# Substitutions in a nanobody against a DUF3168 domain-containing protein

The surface covered by the nanobody was a patch of β-strands and neighboring loops on a DUF3168 domain-containing protein from Actinomycetes. It mixed aromatic and aliphatic side chains with glutamines, charged groups and exposed backbone.

Target sequence: MTALTPAVATAVDALREHFAGKPVEVTPDGAGGAFVIVNDIEVGPSYTPSTTWLGFQVSAAYPSADVYPHYTGKLTRTDGQPHGPAIQQVDWQNRPAMQLSRRSNGWRAGIDNAALKAEKVITWLVTQ

Starting nanobody: QVQLVESGGGLVQTGDSLRLSCAASGRTSSLKTLGWFRQAPGKERELVAAINYSLQATYYADFAKGRFTISRDNAKNMLYLRMSSLKPEDTAVYYCAASSEDPIPIEAEEYDYWGQGTQVTVSS

Here is the predicted structure of the unmutated complex.
Amino acid sequence: MTALTPAVATAVDALREHFAGKPVEVTPDGAGGAFVIVNDIEVGPSYTPSTTWLGFQVSAAYPSADVYPHYTGKLTRTDGQPHGPAIQQVDWQNRPAMQLSRRSNGWRAGIDNAALKAEKVITWLVTQ
Amino acid sequence: QVQLVESGGGLVQTGDSLRLSCAASGRTSSLKTLGWFRQAPGKERELVAAINYSLQATYYADFAKGRFTISRDNAKNMLYLRMSSLKPEDTAVYYCAASSEDPIPIEAEEYDYWGQGTQVTVSS
């Protein structure tokens, strides 16, 4: 098994700090990156369930590479509307999931990071 | 630079099982997602199932859930679709397809490489 690159290891530490108090699962991807799952993410009353997990891969090319896409548990909108085109139903890591296709506009290594990106994606999902 | 060759189609009866195979060859290292589409007479191609190795992500269309299983053998560059509990409405030409995109694409236009197709006919 290939160990995490130093940059990926640093990103994992920052993710644990940013999401302090929430369980964070980290699994090496075998190529220097990591699969990350942050549990107990609040997505609010616009969804059922209103709490989910957020998953993503931090690749070995991080921090030059964007963190993209993201995954959550399956959610149903409480307003009865279908999800928009950036959300697709998949299985991820053998879990039922939604694929959230939120590529960054102009990813900037050293400024943008995995924790800030995760928060942007959560904020986007909550305000859909 | 990528060739996809399907096999395993044929005529079967309602309730039967069938396994489709797809051999990928050429410059396959750039491929992110492999999938199966089908096209029934008079209809558009529709995604049946797809898999992205590096993300460990898999897609199934609603009609396929519980009946079809996509799998791959990375060492052999093989993609499979095991179909069970087949129905006449599953009658179609089935295509293997590949994309270089990270998120699993749903639309046919987002797949870069295609096989020639294999006919599956399910009789009553």

Every structure and binding outcome described here came from computation, and nothing was measured. Residues are numbered sequentially along each chain, without an antibody numbering scheme.

In the starting model, the nanobody's CDR2 loop lay along the target strand containing V90, D91 and W92, and also reached target F35, P69, Y71 and Q93. Its CDR3 loop met target Y68, P69, Q88, Q99 and R103. Each variant was made from, and compared with, the best design so far, called the template. All substitutions were in the nanobody.

## Q56A

The Q56A variant was predicted to bind about as well as the starting design, which remained the template. In CDR2, Q56 had rested against target F35 and Q93 and hydrogen-bonded to Q93. Alanine kept only the bond between the two backbones, while binder P103 gained a contact with target S101. The glutamine side chain therefore seemed dispensable: a main-chain hydrogen bond can survive when the side chain is cut back.

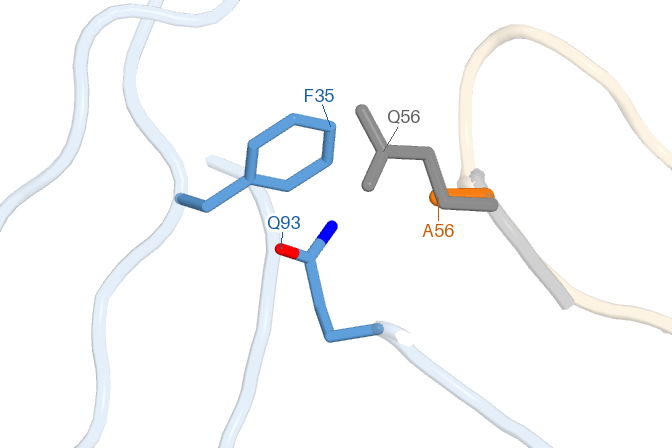
Q56A beside target F35 and Q93, with the old side chain in gray, the new one in orange and target residues in blue. Throughout, dashed lines are the polar contacts of just the one model drawn; a bond that most other predictions lack is treated as absent in the text.

## I106T

Predicted binding was essentially unchanged by I106T in CDR3, and the substitution was not kept. Both isoleucine and threonine lay against target Q88. Threonine is smaller and more polar but shares isoleucine's β-branched shape, which apparently sufficed beside a polar glutamine.

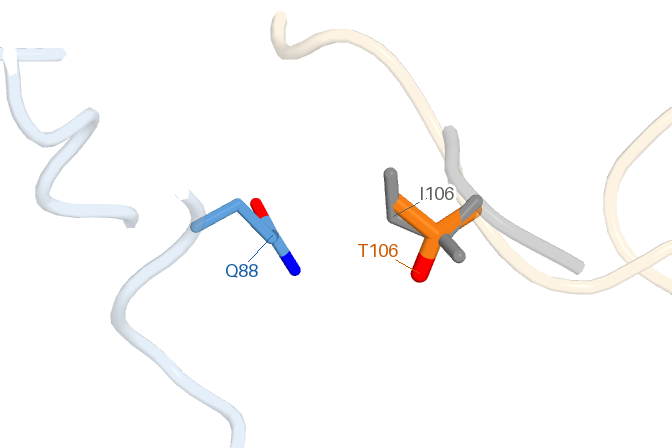
I106T next to target Q88.

## A57S

With A57S in CDR2, the nanobody was predicted to bind worse. The alanine methyl group had sat against the ring of target Y71, whereas serine touched target W92 instead. A hydroxyl group is costly to remove from water unless it finds a hydrogen-bond partner, and it may have been a poor match for these aromatic surroundings.

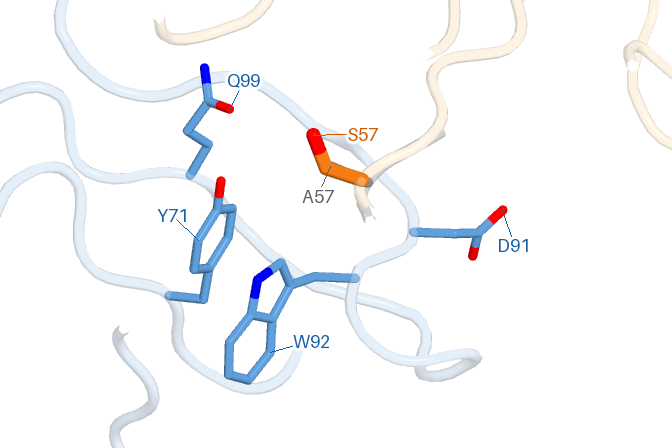
A57S among target Y71, D91, W92 and Q99.

## Y59D

The CDR2 substitution Y59D gave a variant predicted to bind worse. Tyrosine had leaned on target V90. Aspartate still touched V90 and added a hydrogen bond to target Q88, but that bond probably did not repay the cost of replacing a broad ring with a charge beside a nonpolar valine.

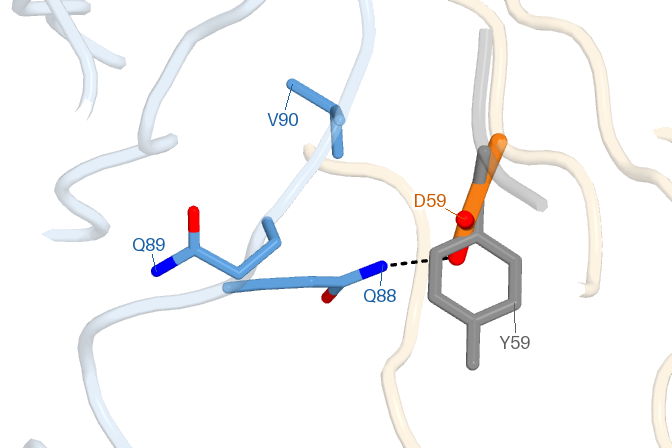
Y59D alongside target Q88, Q89 and V90.

## L55Y, Q56H and T58S

A variant combining L55Y, Q56H and T58S was predicted to bind far worse. In the template's CDR2, L55 touched target P69 and made a backbone hydrogen bond to target W92, while Q56 and T58 paired their main chains with those of target Q93 and D91. The variant could not be placed reliably on the target, so its contacts were unknown, and the loss could not be assigned to any one substitution.

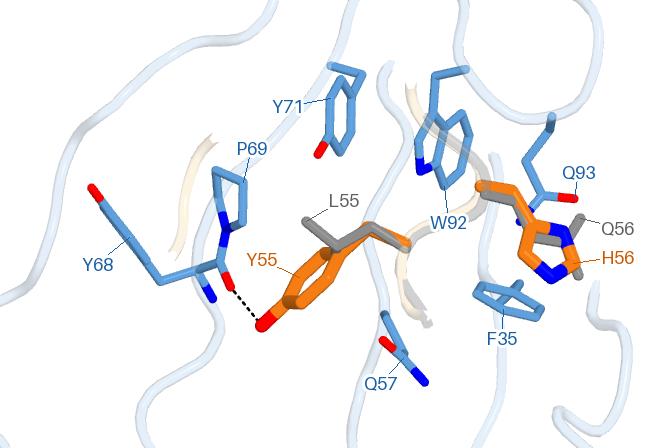
L55Y and Q56H with target residues including F35, P69, W92 and Q93.

## L55F

On its own, L55F produced a nanobody predicted to bind far worse. Leucine's contacts with target P69 and W92 gave way to a model with no dependable binding orientation. Phenylalanine is also hydrophobic, so shape was the likelier problem: a larger, rigid ring may not have fitted here. Tyrosine could have met the same difficulty in the preceding variant.

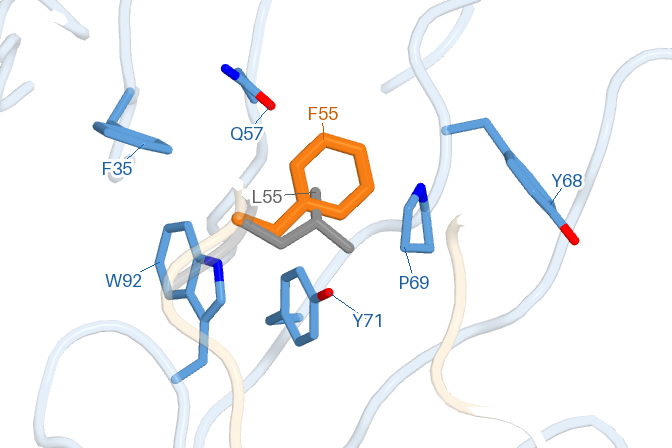
L55F near target F35, Q57, Y68, P69, Y71 and W92.

## I104T

The I104T variant, altered in CDR3, was predicted to bind far worse. I104 had made a backbone hydrogen bond to target Q99, and with threonine the arrangement of the complex became uncertain. That contact alone did not explain the result, since threonine has the same backbone groups. The nonpolar side chain may have helped hold the loop in a shape that presented them to the target.

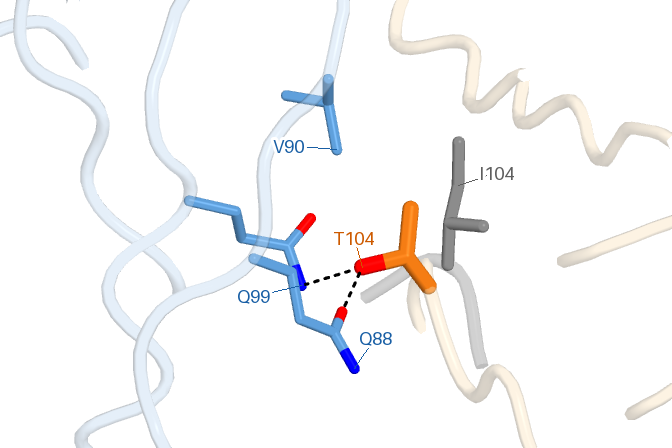
I104T with target Q88, V90 and Q99.

## A57G

After the substitution A57G, the nanobody was predicted to bind far worse. Glycine removed the methyl group that had met target Y71, and no trustworthy complex emerged. Glycine also frees the backbone, which could have loosened the segment whose flanking residues, binder Q56 and T58, paired with the target's main chain.

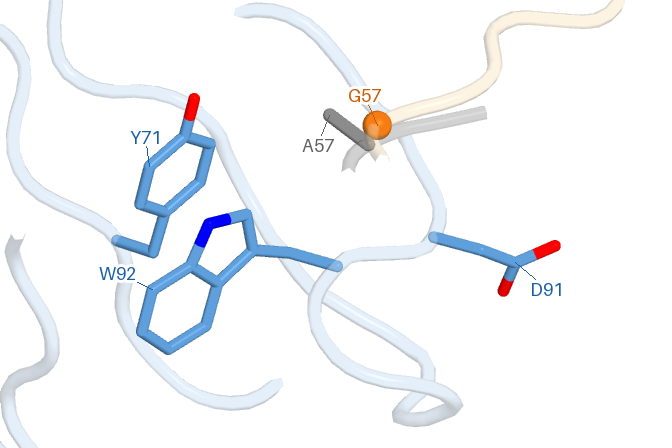
A57G beside target Y71, D91 and W92.

## S54L, Q56L and A57I

Together, S54L, Q56L and A57I yielded a variant predicted to bind far worse. In the template, S54 only grazed target F35 and Q57, Q56 engaged target F35 and Q93, and A57 met target Y71. The more hydrophobic CDR2 found no well-defined position on the target. Crowding by the branched isoleucine was plausible, given the sensitivity of position 57, but this variant did not isolate it.

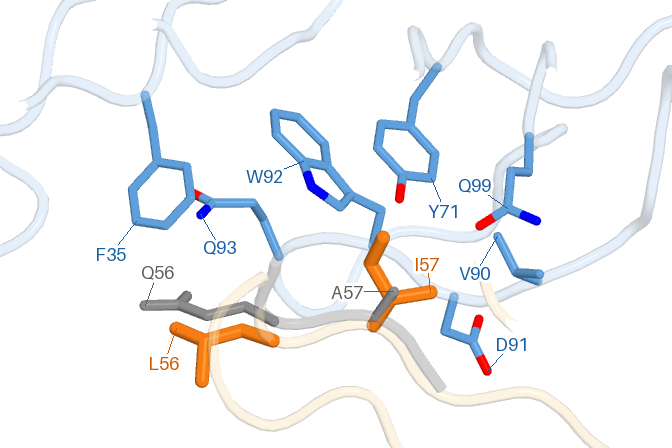
Q56L and A57I, with the variant laid onto the template's pose, near target residues including F35, Y71, W92 and Q93.

## A57M

The nanobody carrying A57M was predicted to bind far worse. Its placement was too uncertain to show what replaced alanine's contact with target Y71. Methionine is flexible and often sits well against aromatic rings, so the result suggested a shortage of room.

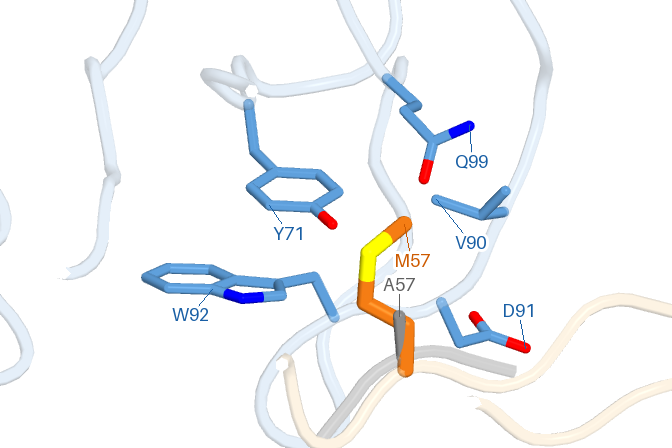
A57M, superimposed on the template's pose, among target Y71, V90, D91, W92 and Q99.

## E101L

E101L, in CDR3, left the nanobody predicted to bind worse. Glutamate had formed a salt bridge with target R103, whereas leucine made no lasting contact with the target. Binder D102 gained a backbone hydrogen bond to R103, but this apparently did not make up for the lost pairing of opposite charges.

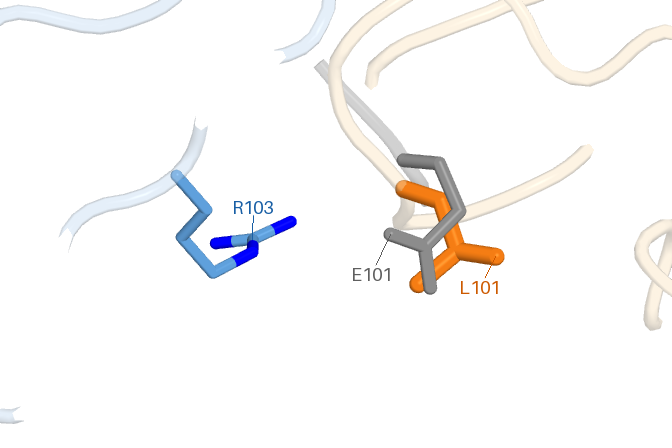
E101L and target R103.

## A57K

The A57K variant was predicted to bind far worse, so the starting design was still the template. Alanine had fitted against target Y71, but with lysine no reliable binding geometry was found. A long, charged side chain would probably be both crowded and cut off from water here. Taken together, the substitutions at position 57 pointed to a space suited to a methyl group and little more.

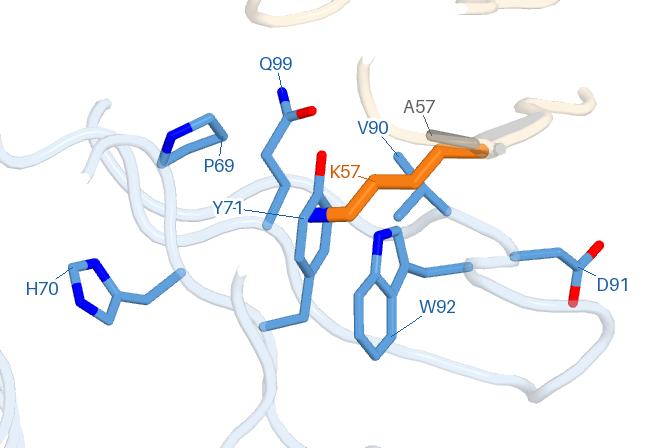
A57K, overlaid on the template's pose, with target residues including P69, H70, Y71 and W92.

## L55G, I104V and I106L

The combination of L55G, I104V and I106L was predicted to bind better and became the template. Glycine gave up leucine's contacts with target P69 and W92 and formed no persistent ones of its own. V104 retained the backbone hydrogen bond to target Q99, and L106 still lay against target Q88. Elsewhere, binder Q56 lost its side-chain hydrogen bond to target Q93, binder Y59 lost contact with target V90, and framework residue K65 was no longer close to the like charge of target K74.

These changes, mostly losses, did not readily explain the improvement. Glycine may have let CDR2 settle with less strain, and separating the lysines may have eased repulsion, but this comparison could not credit any single substitution.

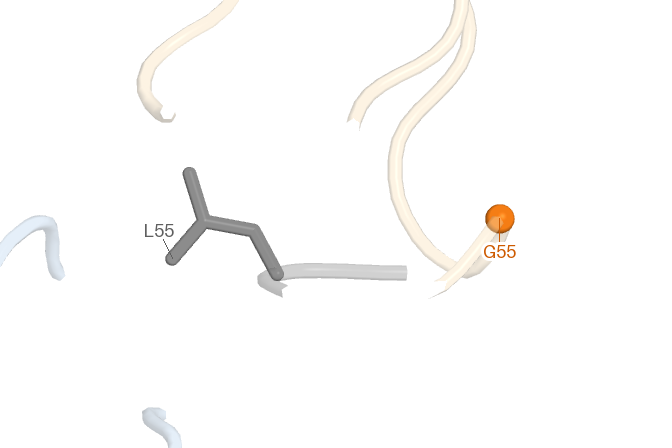
L55G, with the old binder laid onto the new pose and no target residue near enough to be drawn.

## S54W

Predicted binding stayed about level with S54W, which was not carried forward. In the new template, S54 touched target F35. Tryptophan spread across target D29, A31, F35 and Q57 and hydrogen-bonded to Q57, while binder Q56 regained its hydrogen bond to target Q93. The broader footprint brought no evident benefit, perhaps because covering polar groups and immobilizing a large side chain offset the added packing.

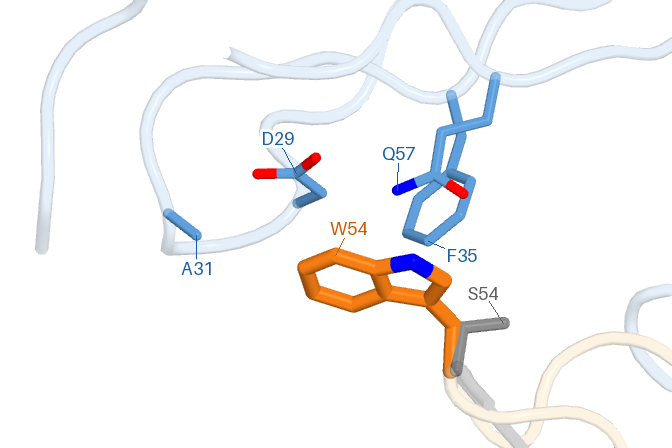
S54W with target D29, A31, F35 and Q57.

## V104I

Restoring isoleucine through V104I gave a variant predicted to bind better, and it became the template. Both residues made the backbone hydrogen bond to target Q99, so the contacts did not distinguish them. As the threonine result had suggested, a larger nonpolar side chain may have supported CDR3 more effectively. The reversal also implied that the earlier gain had come from L55G, I106L or both, in spite of I104V.

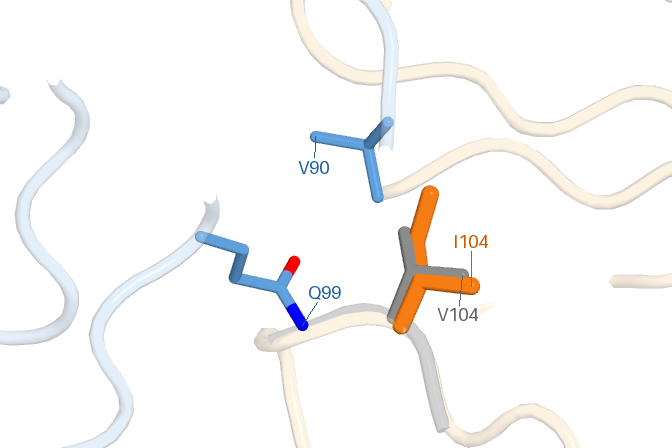
V104I near target V90 and Q99.

## P103A

With P103A in CDR3, the nanobody was predicted to bind better, and the substitution was kept. Alanine nestled against target Y68, P69 and Q99, just as proline had, so no new partner accounted for the gain. Proline's ring restricts the backbone, and removing it may have allowed the loop to fit more comfortably while keeping a small nonpolar group in place.

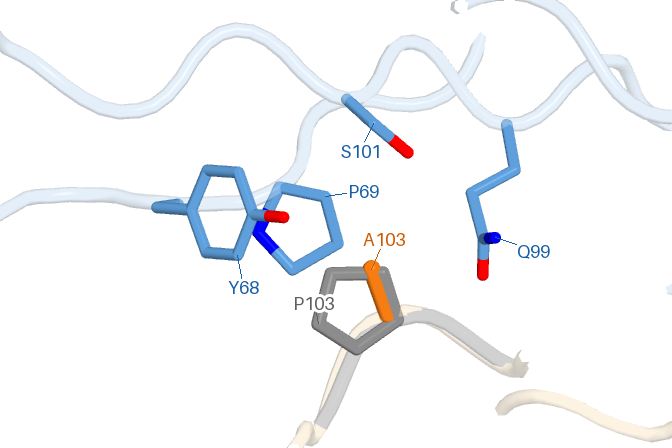
P103A among target Y68, P69, Q99 and S101.

## The design with L55G, P103A and I106L

The best design overall carried L55G, P103A and I106L, with position 104 returned to isoleucine. It was predicted to bind far better than the starting nanobody, and its interface was modelled with confidence.

Final nanobody: QVQLVESGGGLVQTGDSLRLSCAASGRTSSLKTLGWFRQAPGKERELVAAINYSGQATYYADFAKGRFTISRDNAKNMLYLRMSSLKPEDTAVYYCAASSEDAIPLEAEEYDYWGQGTQVTVSS

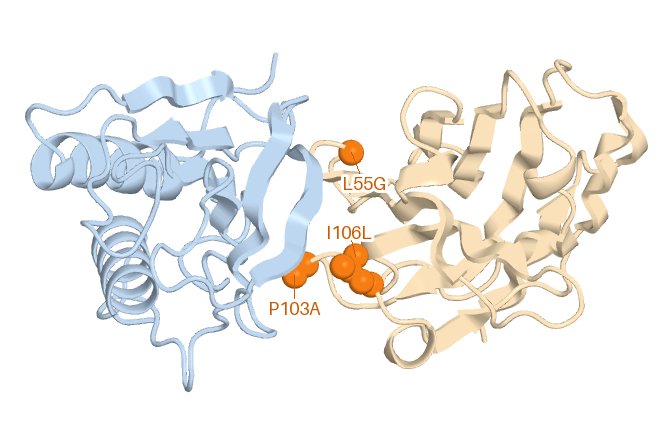
The whole final complex, with the target in pale blue, the nanobody in pale orange and the side chains that differ from the start as orange spheres.

## What the predictions favored for this target

In CDR2, the predictions favored main-chain pairing of binder Q56 and T58 with target Q93 and D91, with alanine at position 57 between them facing target Y71. Binder positions 54 and 56 touched target F35 but were more forgiving, accepting tryptophan and alanine respectively. Glycine at position 55 belonged to the best design, although its effect was never separated from that of leucine at 106.

In CDR3, they favored glutamate at 101, which in the final model formed a salt bridge with target R103 and a hydrogen bond to target Y68. Alanine was preferred to proline at 103, against target Y68, P69 and Q99. Isoleucine was preferred to valine or threonine at 104, where the backbone bonded to target Q99. Position 106 tolerated several side chains against target Q88.

The changes to avoid, by these predictions, were an aromatic ring at binder position 55, a side chain smaller, larger or more polar than alanine at 57, aspartate at 59, loss of the negative charge at 101, and polar threonine at 104. Extra contacts alone did not improve predicted binding. This surface appeared to favor a close backbone fit, compact side chains against its tyrosines and an acidic partner for its arginine.